# Editing an antibody Fv against a DUF1874 protein

The target was a DUF1874 domain-containing protein from Bacillales.

Target (residues unprefixed): MKLALLNSLVMTGAGSYRAKELTLMEAKCLVRAYARVGDVESYIGHASTAIFLSSLLGIPVTVNRQRFRQHRNQPVVCFKLYDRVPEHKELHVQDLKTSAYAFFLLQKIE

Starting Fv (H: for heavy, L: for light, each numbered sequentially): VH: QVQLLESGGGLVQPGGSLRLSCAASGFTFSYYTMSWVRQAPGKGLEWVSGIDSDGDIPYYADSVKGRFTISRDNSKNTLYLQMNSLRAEDTAVYYCARDPFPFIPTFIFDYWGQGTLVTVSS VL: QSVLTQPPSASGTPGQRVTISCSGSSSNIGFDGVSWYQQLPGTAPKLLIYKDNKRASGVPDRFSGSKSGTSASLAISGLQSEDEADYYCSAWDDKTSSAVFGGGTKLTVL

All structures and outcomes here were predicted by computation, and none was measured experimentally.

## The heavy-chain loops

Introduced together, H:Tyr31Arg and H:Tyr32Arg severely compromised predicted affinity. In CDR-H1, H:Tyr31 had rested against Glu26 and Cys29 on a target helix, while H:Tyr32 only grazed Cys29. The mutant could not be placed reliably, suggesting that flexible, charged arginines were poor substitutes for the rings, even near a glutamate.

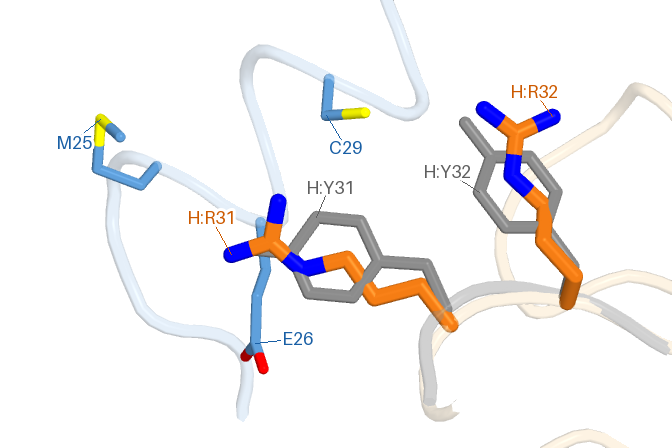
H:Tyr31Arg and H:Tyr32Arg beside target Met25, Glu26 and Cys29, with old side chains gray, new ones orange and target residues blue. Each close-up shows one of several predicted models, with close polar atoms joined by dashes; a bond that most other predictions lack is treated as absent in the text.

H:Asp54Leu with H:Phe103Tyr was likely a major setback. In the parent, H:Asp54 of CDR-H2 formed a salt bridge with target Lys20, and H:Phe103 of CDR-H3 lay against Lys20, Glu26 and Leu30. With no dependable structure for the mutant, either the lost charge or the added hydroxyl could have been responsible.

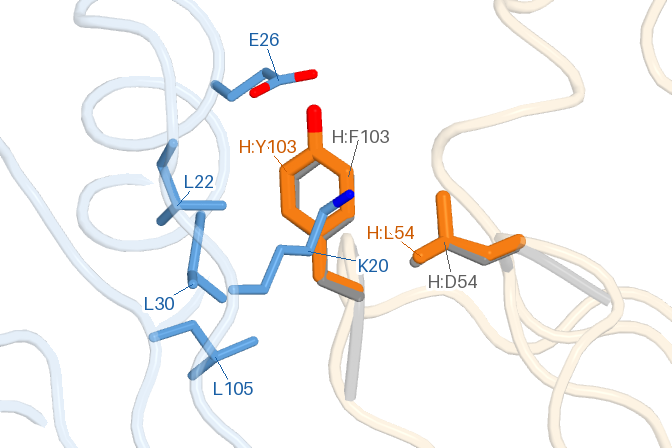
H:Asp54Leu and H:Phe103Tyr overlaid on the parent's pose, near target Lys20, Glu26 and Leu30.

The predicted effect of H:Tyr31Asn was weaker binding. Asparagine did not maintain the contacts with target Glu26 and Cys29, presumably lacking the ring's reach and broad face. A new salt bridge from H:Asp54 to target Arg18 did not make up the difference.

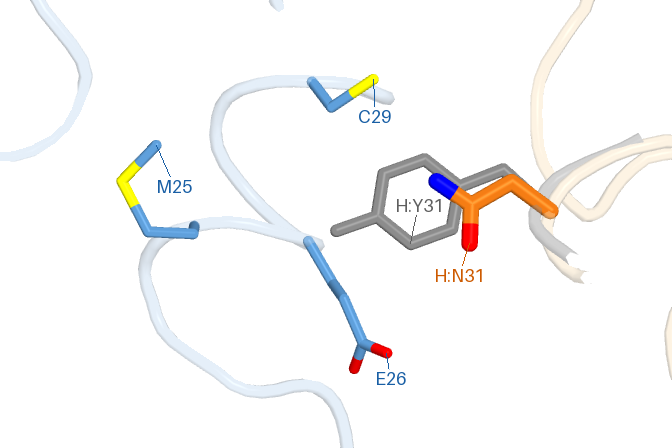
H:Tyr31Asn beside target Met25, Glu26 and Cys29.

For H:Tyr31Ser, the prediction was greatly reduced binding. Shrinking this side chain alone left the binding mode uncertain, which suggested that the ring's packing against target Glu26 and Cys29 helped anchor the Fv.

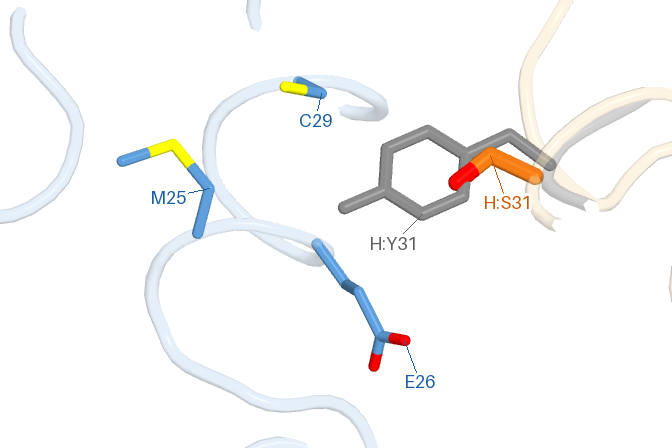
H:Tyr31Ser beside target Met25, Glu26 and Cys29.

With H:Asp52Thr and H:Ile104Leu, modelled binding dropped. In CDR-H3, leucine kept isoleucine's contacts with target Tyr34, Pro75 and Leu105 and added Leu30 and Gln107. However, H:Thr52 in CDR-H2 lost a marginal contact with target Arg18, and the links from H:Asp54 to Lys20 and L:Asp94 to Asn73 disappeared. These polar losses may have outweighed the extra packing.

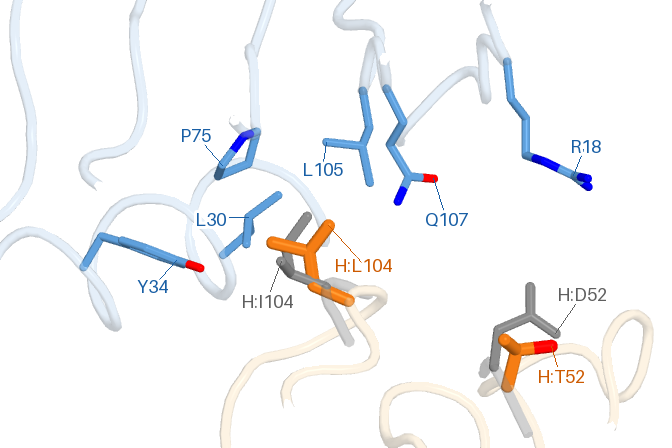
H:Asp52Thr and H:Ile104Leu among target Arg18, Leu30, Tyr34, Pro75 and Leu105.

Next to the parent, the mutant carrying H:Tyr31Gly and H:Phe103Asn was predicted to bind far worse. It removed both rings that had leaned on target Glu26, leaving little side-chain surface to cover that helix, and no convincing complex emerged.

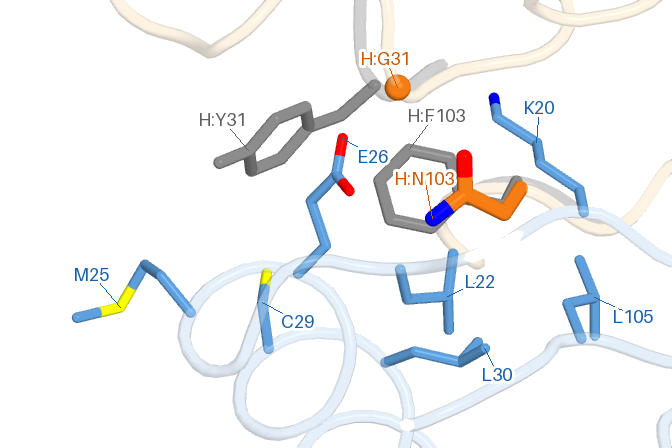
H:Tyr31Gly and H:Phe103Asn near target Lys20, Glu26, Cys29 and Leu30.

## CDR-L1 and the target's loops

Introduced into the binder, L:Phe31Tyr improved predicted affinity. Phenylalanine had touched target Met1, whereas tyrosine hydrogen-bonded to Asn73. The hydroxyl plausibly suited this polar loop by adding a hydrogen-bonding group without sacrificing the ring. This mutant became the parent.

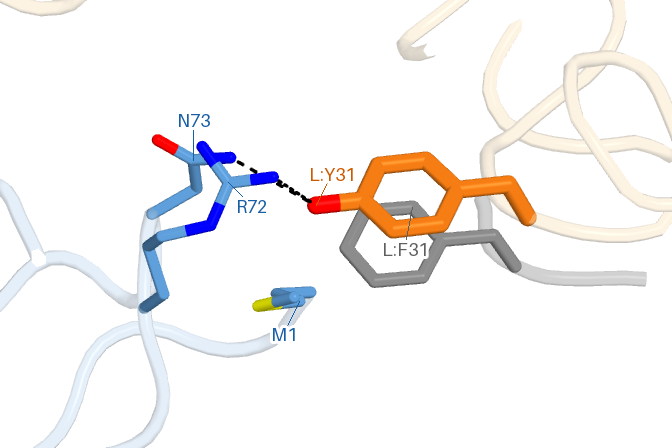
L:Phe31Tyr beside target Met1, Arg72 and Asn73.

## CDR-H2 and CDR-H3

H:Asp54Ser with H:Ile104Leu was likely a large step back. Leucine again reached target Leu30 and Gln107, while serine gave up the salt bridge to target Lys20 and offered nothing in its place. That loss was a plausible cause, though neither edit was tested alone.

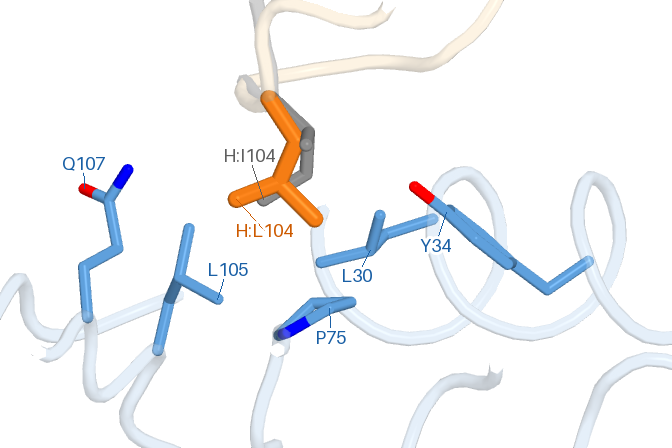
H:Ile104Leu among target Leu30, Tyr34, Pro75, Leu105 and Gln107.

The expected effect of H:Phe101Trp with H:Thr106Asn was much weaker binding. Tryptophan retained the contacts with the target's helical Ala33 and Tyr34 and added Val37. Asparagine hydrogen-bonded to Tyr34, which threonine had only brushed. These apparent gains did not explain the result.

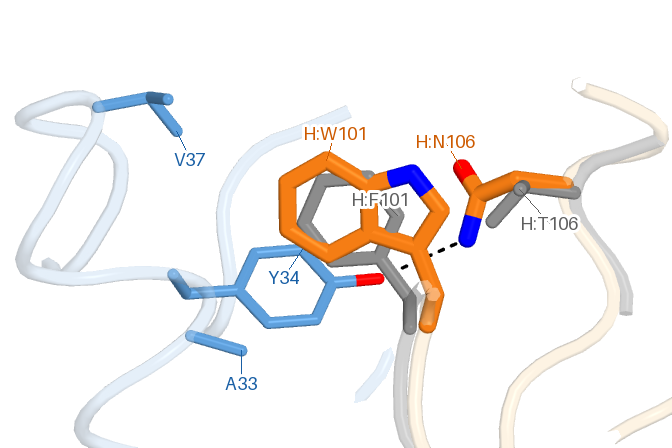
H:Phe101Trp and H:Thr106Asn beside target Ala33, Tyr34 and Val37.

For H:Asp54Trp with H:Pro105Arg, the prediction was enhanced binding. Tryptophan traded the salt bridge with target Lys20 for packing across the strand residues Arg18, Lys20 and Leu105. The long carbon stems of arginine and lysine can support a ring, and their charges still found partners, as H:Asp52 now paired with Arg18 and H:Asp56 with Lys20. H:Phe103 lost contact with target Lys20 and Leu30.

Meanwhile, H:Arg105 hydrogen-bonded to target Asn73, whereas proline had scarcely reached Gln107. Either edit could have driven the gain, and both were carried forward.

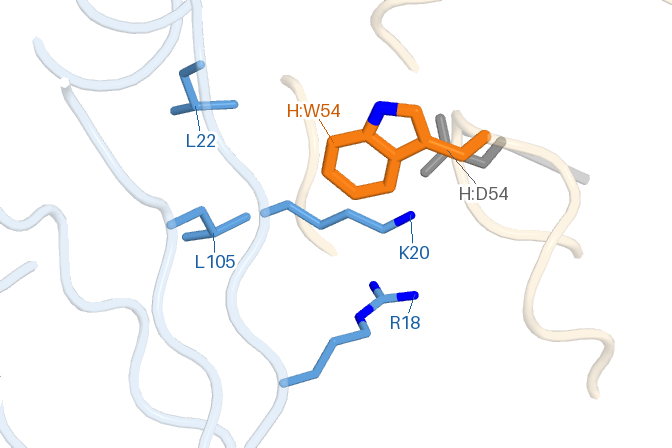
H:Asp54Trp beside target Arg18, Lys20, Leu22 and Leu105.

## The Glu26 helix and the Arg72 loop of the target

With H:Phe103Met and L:Tyr31Ser, modelled binding fell sharply. In this parent, H:Phe103 sat against target Leu22 and Glu26, while L:Tyr31 touched Met1 and hydrogen-bonded to Asn73 and the Arg72 backbone. The mutant had no well-defined placement, perhaps because each chain had lost an aromatic contact.

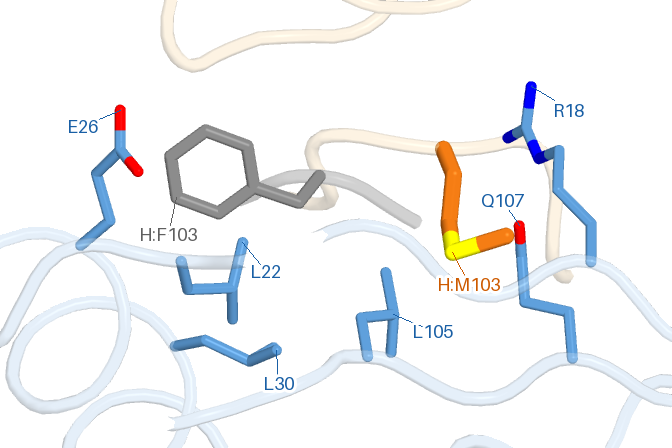
H:Phe103Met overlaid on the parent's pose, near target Leu22, Glu26 and Leu30.

Compared with the parent, the mutant carrying H:Tyr31Ser and L:Tyr31Thr was expected to bind far worse. Short side chains replaced the tyrosines facing the target's Glu26 helix and Arg72 loop, and the complex became uncertain. H:Tyr31Ser had already been damaging alone, so the light-chain edit's share was unclear.

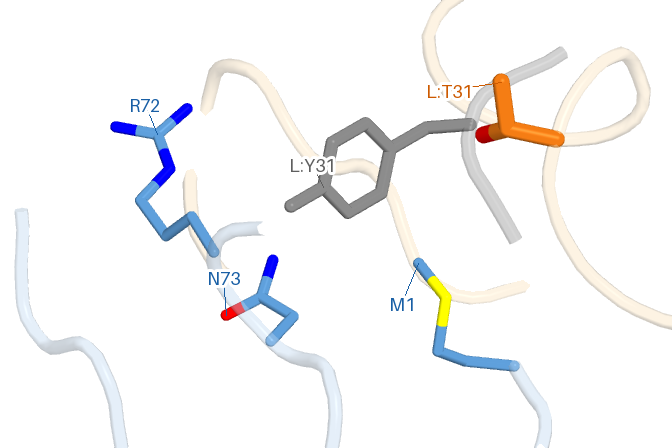
L:Tyr31Thr beside target Met1, Arg72 and Asn73.

Introduced into CDR-L3, L:Asp94Ala compromised predicted affinity. Aspartate had made a salt bridge with target Arg72 and a hydrogen bond with Asn73, while alanine held Arg72 only through its own backbone. Asn73 also lost its bond to L:Tyr31 and gained contact with L:Trp92. The missing charge pair was the most plausible cost.

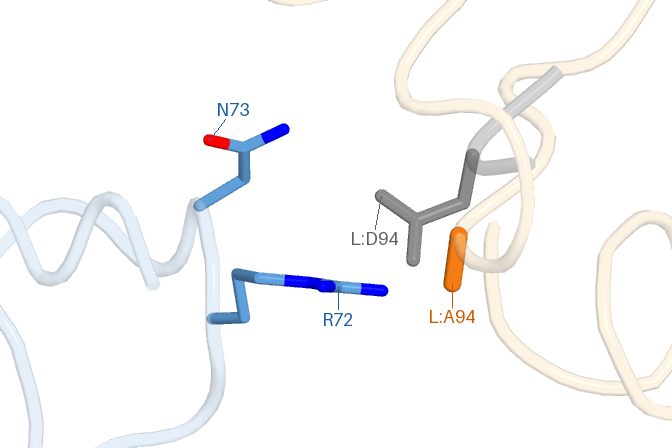
L:Asp94Ala beside target Arg72 and Asn73.

H:Phe103Arg with H:Arg105Thr was likely a serious setback. H:Arg103 formed a salt bridge with target Glu26 in place of the ring's packing against Leu22 and Glu26. Threonine lost the bond to target Asn73, as did L:Tyr31, and L:Lys51 came away from Val37. The new charge pair apparently could not offset these losses.

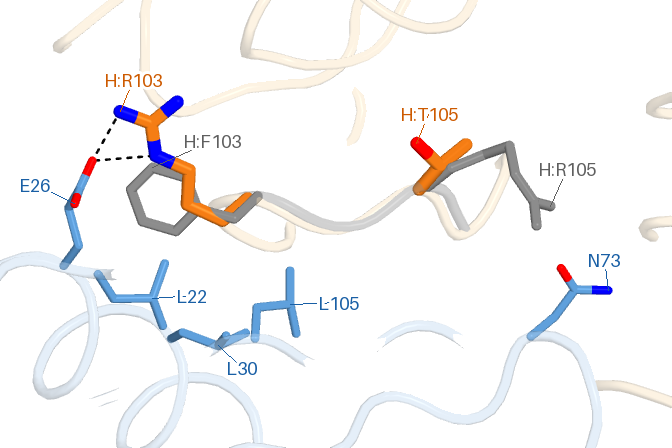
H:Phe103Arg and H:Arg105Thr near target Leu22, Glu26 and Asn73.

The computed effect of H:Pro102Trp with L:Asp94Asn was far weaker binding. Proline had fitted against target Cys29 and Leu30, and aspartate had paired with Arg72. Tryptophan may have crowded the helix or reshaped CDR-H3, and asparagine lacked the charge, but the mutant's structure was too uncertain to assign a cause.

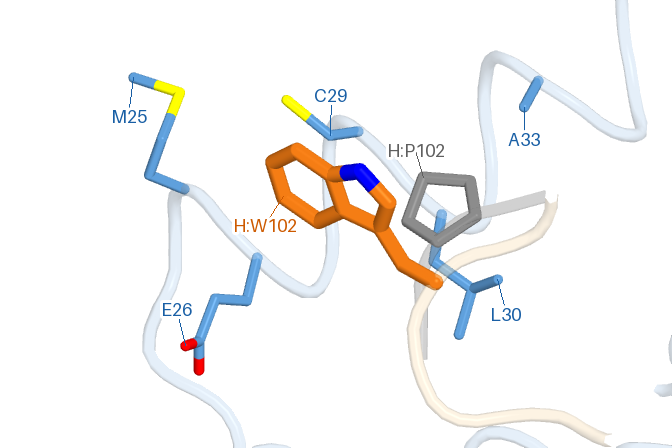
H:Pro102Trp beside target Glu26, Cys29, Leu30 and Ala33.

## The target's strands and the Leu30 patch

For H:Ile57Leu, the prediction was essentially unchanged binding. Both isomers rested against target Arg18 from CDR-H2, so branching seemed to matter little here. Target Asn73 exchanged its bond to L:Tyr31 for contact with L:Trp92 at no evident net cost. The parent was retained.

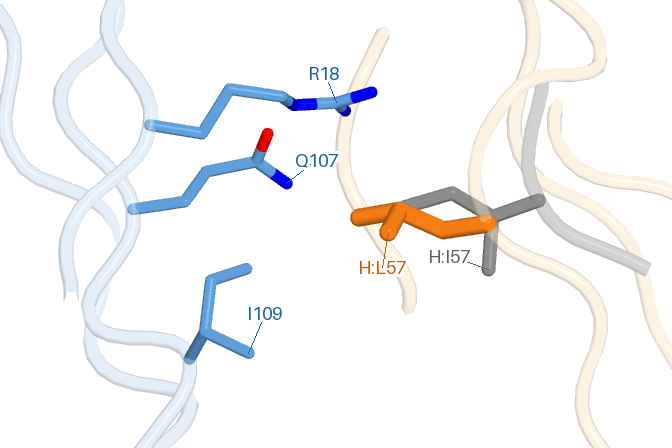
H:Ile57Leu beside target Arg18, Gln107 and Ile109.

With H:Thr33Val and H:Ile104Val, modelled binding rose. Neither H:Thr33 nor its replacement in CDR-H1 made lasting target contact. H:Val104 kept target Leu30 and Pro75 but released Tyr34 and Leu105, while Asn73 lost its bonds to L:Tyr31 and L:Asp94 and met L:Trp92. The contacts did not explain the gain, although the loops may have settled more comfortably. Both edits were kept.

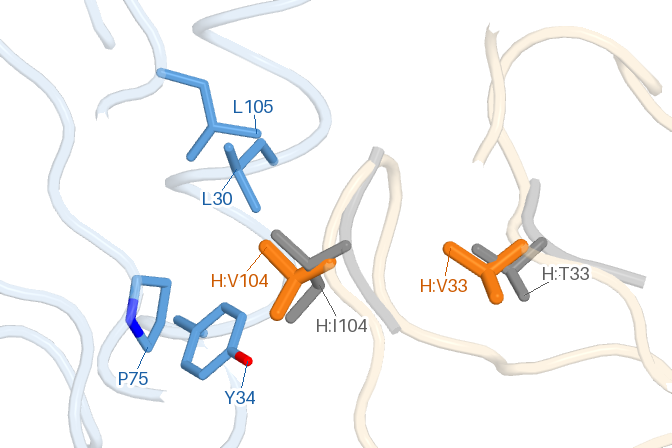
H:Thr33Val and H:Ile104Val with target Leu30, Tyr34, Pro75 and Leu105.

## The whole interface

The best design combined L:Phe31Tyr, H:Asp54Trp, H:Pro105Arg, H:Thr33Val and H:Ile104Val. It was predicted to bind far better than the starting Fv, with a confidently modelled interface.

Final Fv: VH: QVQLLESGGGLVQPGGSLRLSCAASGFTFSYYVMSWVRQAPGKGLEWVSGIDSWGDIPYYADSVKGRFTISRDNSKNTLYLQMNSLRAEDTAVYYCARDPFPFVRTFIFDYWGQGTLVTVSS VL: QSVLTQPPSASGTPGQRVTISCSGSSSNIGYDGVSWYQQLPGTAPKLLIYKDNKRASGVPDRFSGSKSGTSASLAISGLQSEDEADYYCSAWDDKTSSAVFGGGTKLTVL

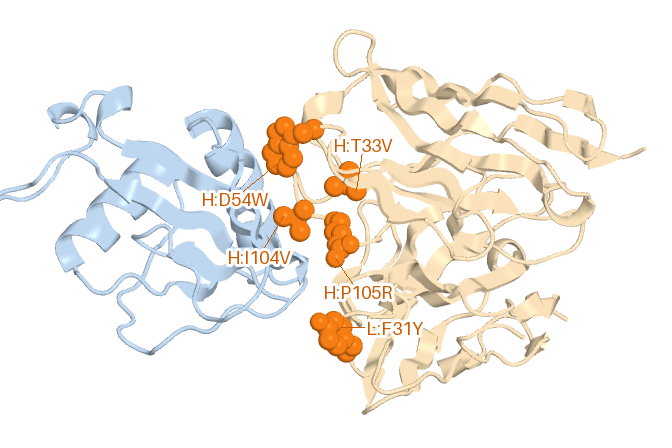
The final complex, with the target pale blue, the binder pale orange and side chains that differ from the start as orange spheres.

On the target's helical surface from Glu26 to Val37, the predictions favored ring packing by H:Tyr31, H:Phe101, H:Pro102 and H:Phe103, with compact H:Val104 between Leu30 and Pro75. Of these positions, only H:Tyr31 was tested alone. At target Arg18 and Lys20, they favored aromatic H:Trp54 flanked by acidic H:Asp52 and H:Asp56, and tolerated leucine for H:Ile57.

At the target's Arg72 and Asn73 loop, single edits supported L:Tyr31 and acidic L:Asp94, while the long hydrogen-bond donor H:Arg105 arrived as part of a pair. L:Lys51, never edited, held target Met1, Val37 and Asp39.

The predictions argued against shrinking H:Tyr31 or removing the charge of L:Asp94. From paired edits only, they also disfavored replacing H:Phe103, leucine at H:104, and tryptophan at H:101 or H:102. Extra contacts alone were an unreliable guide to better predicted binding.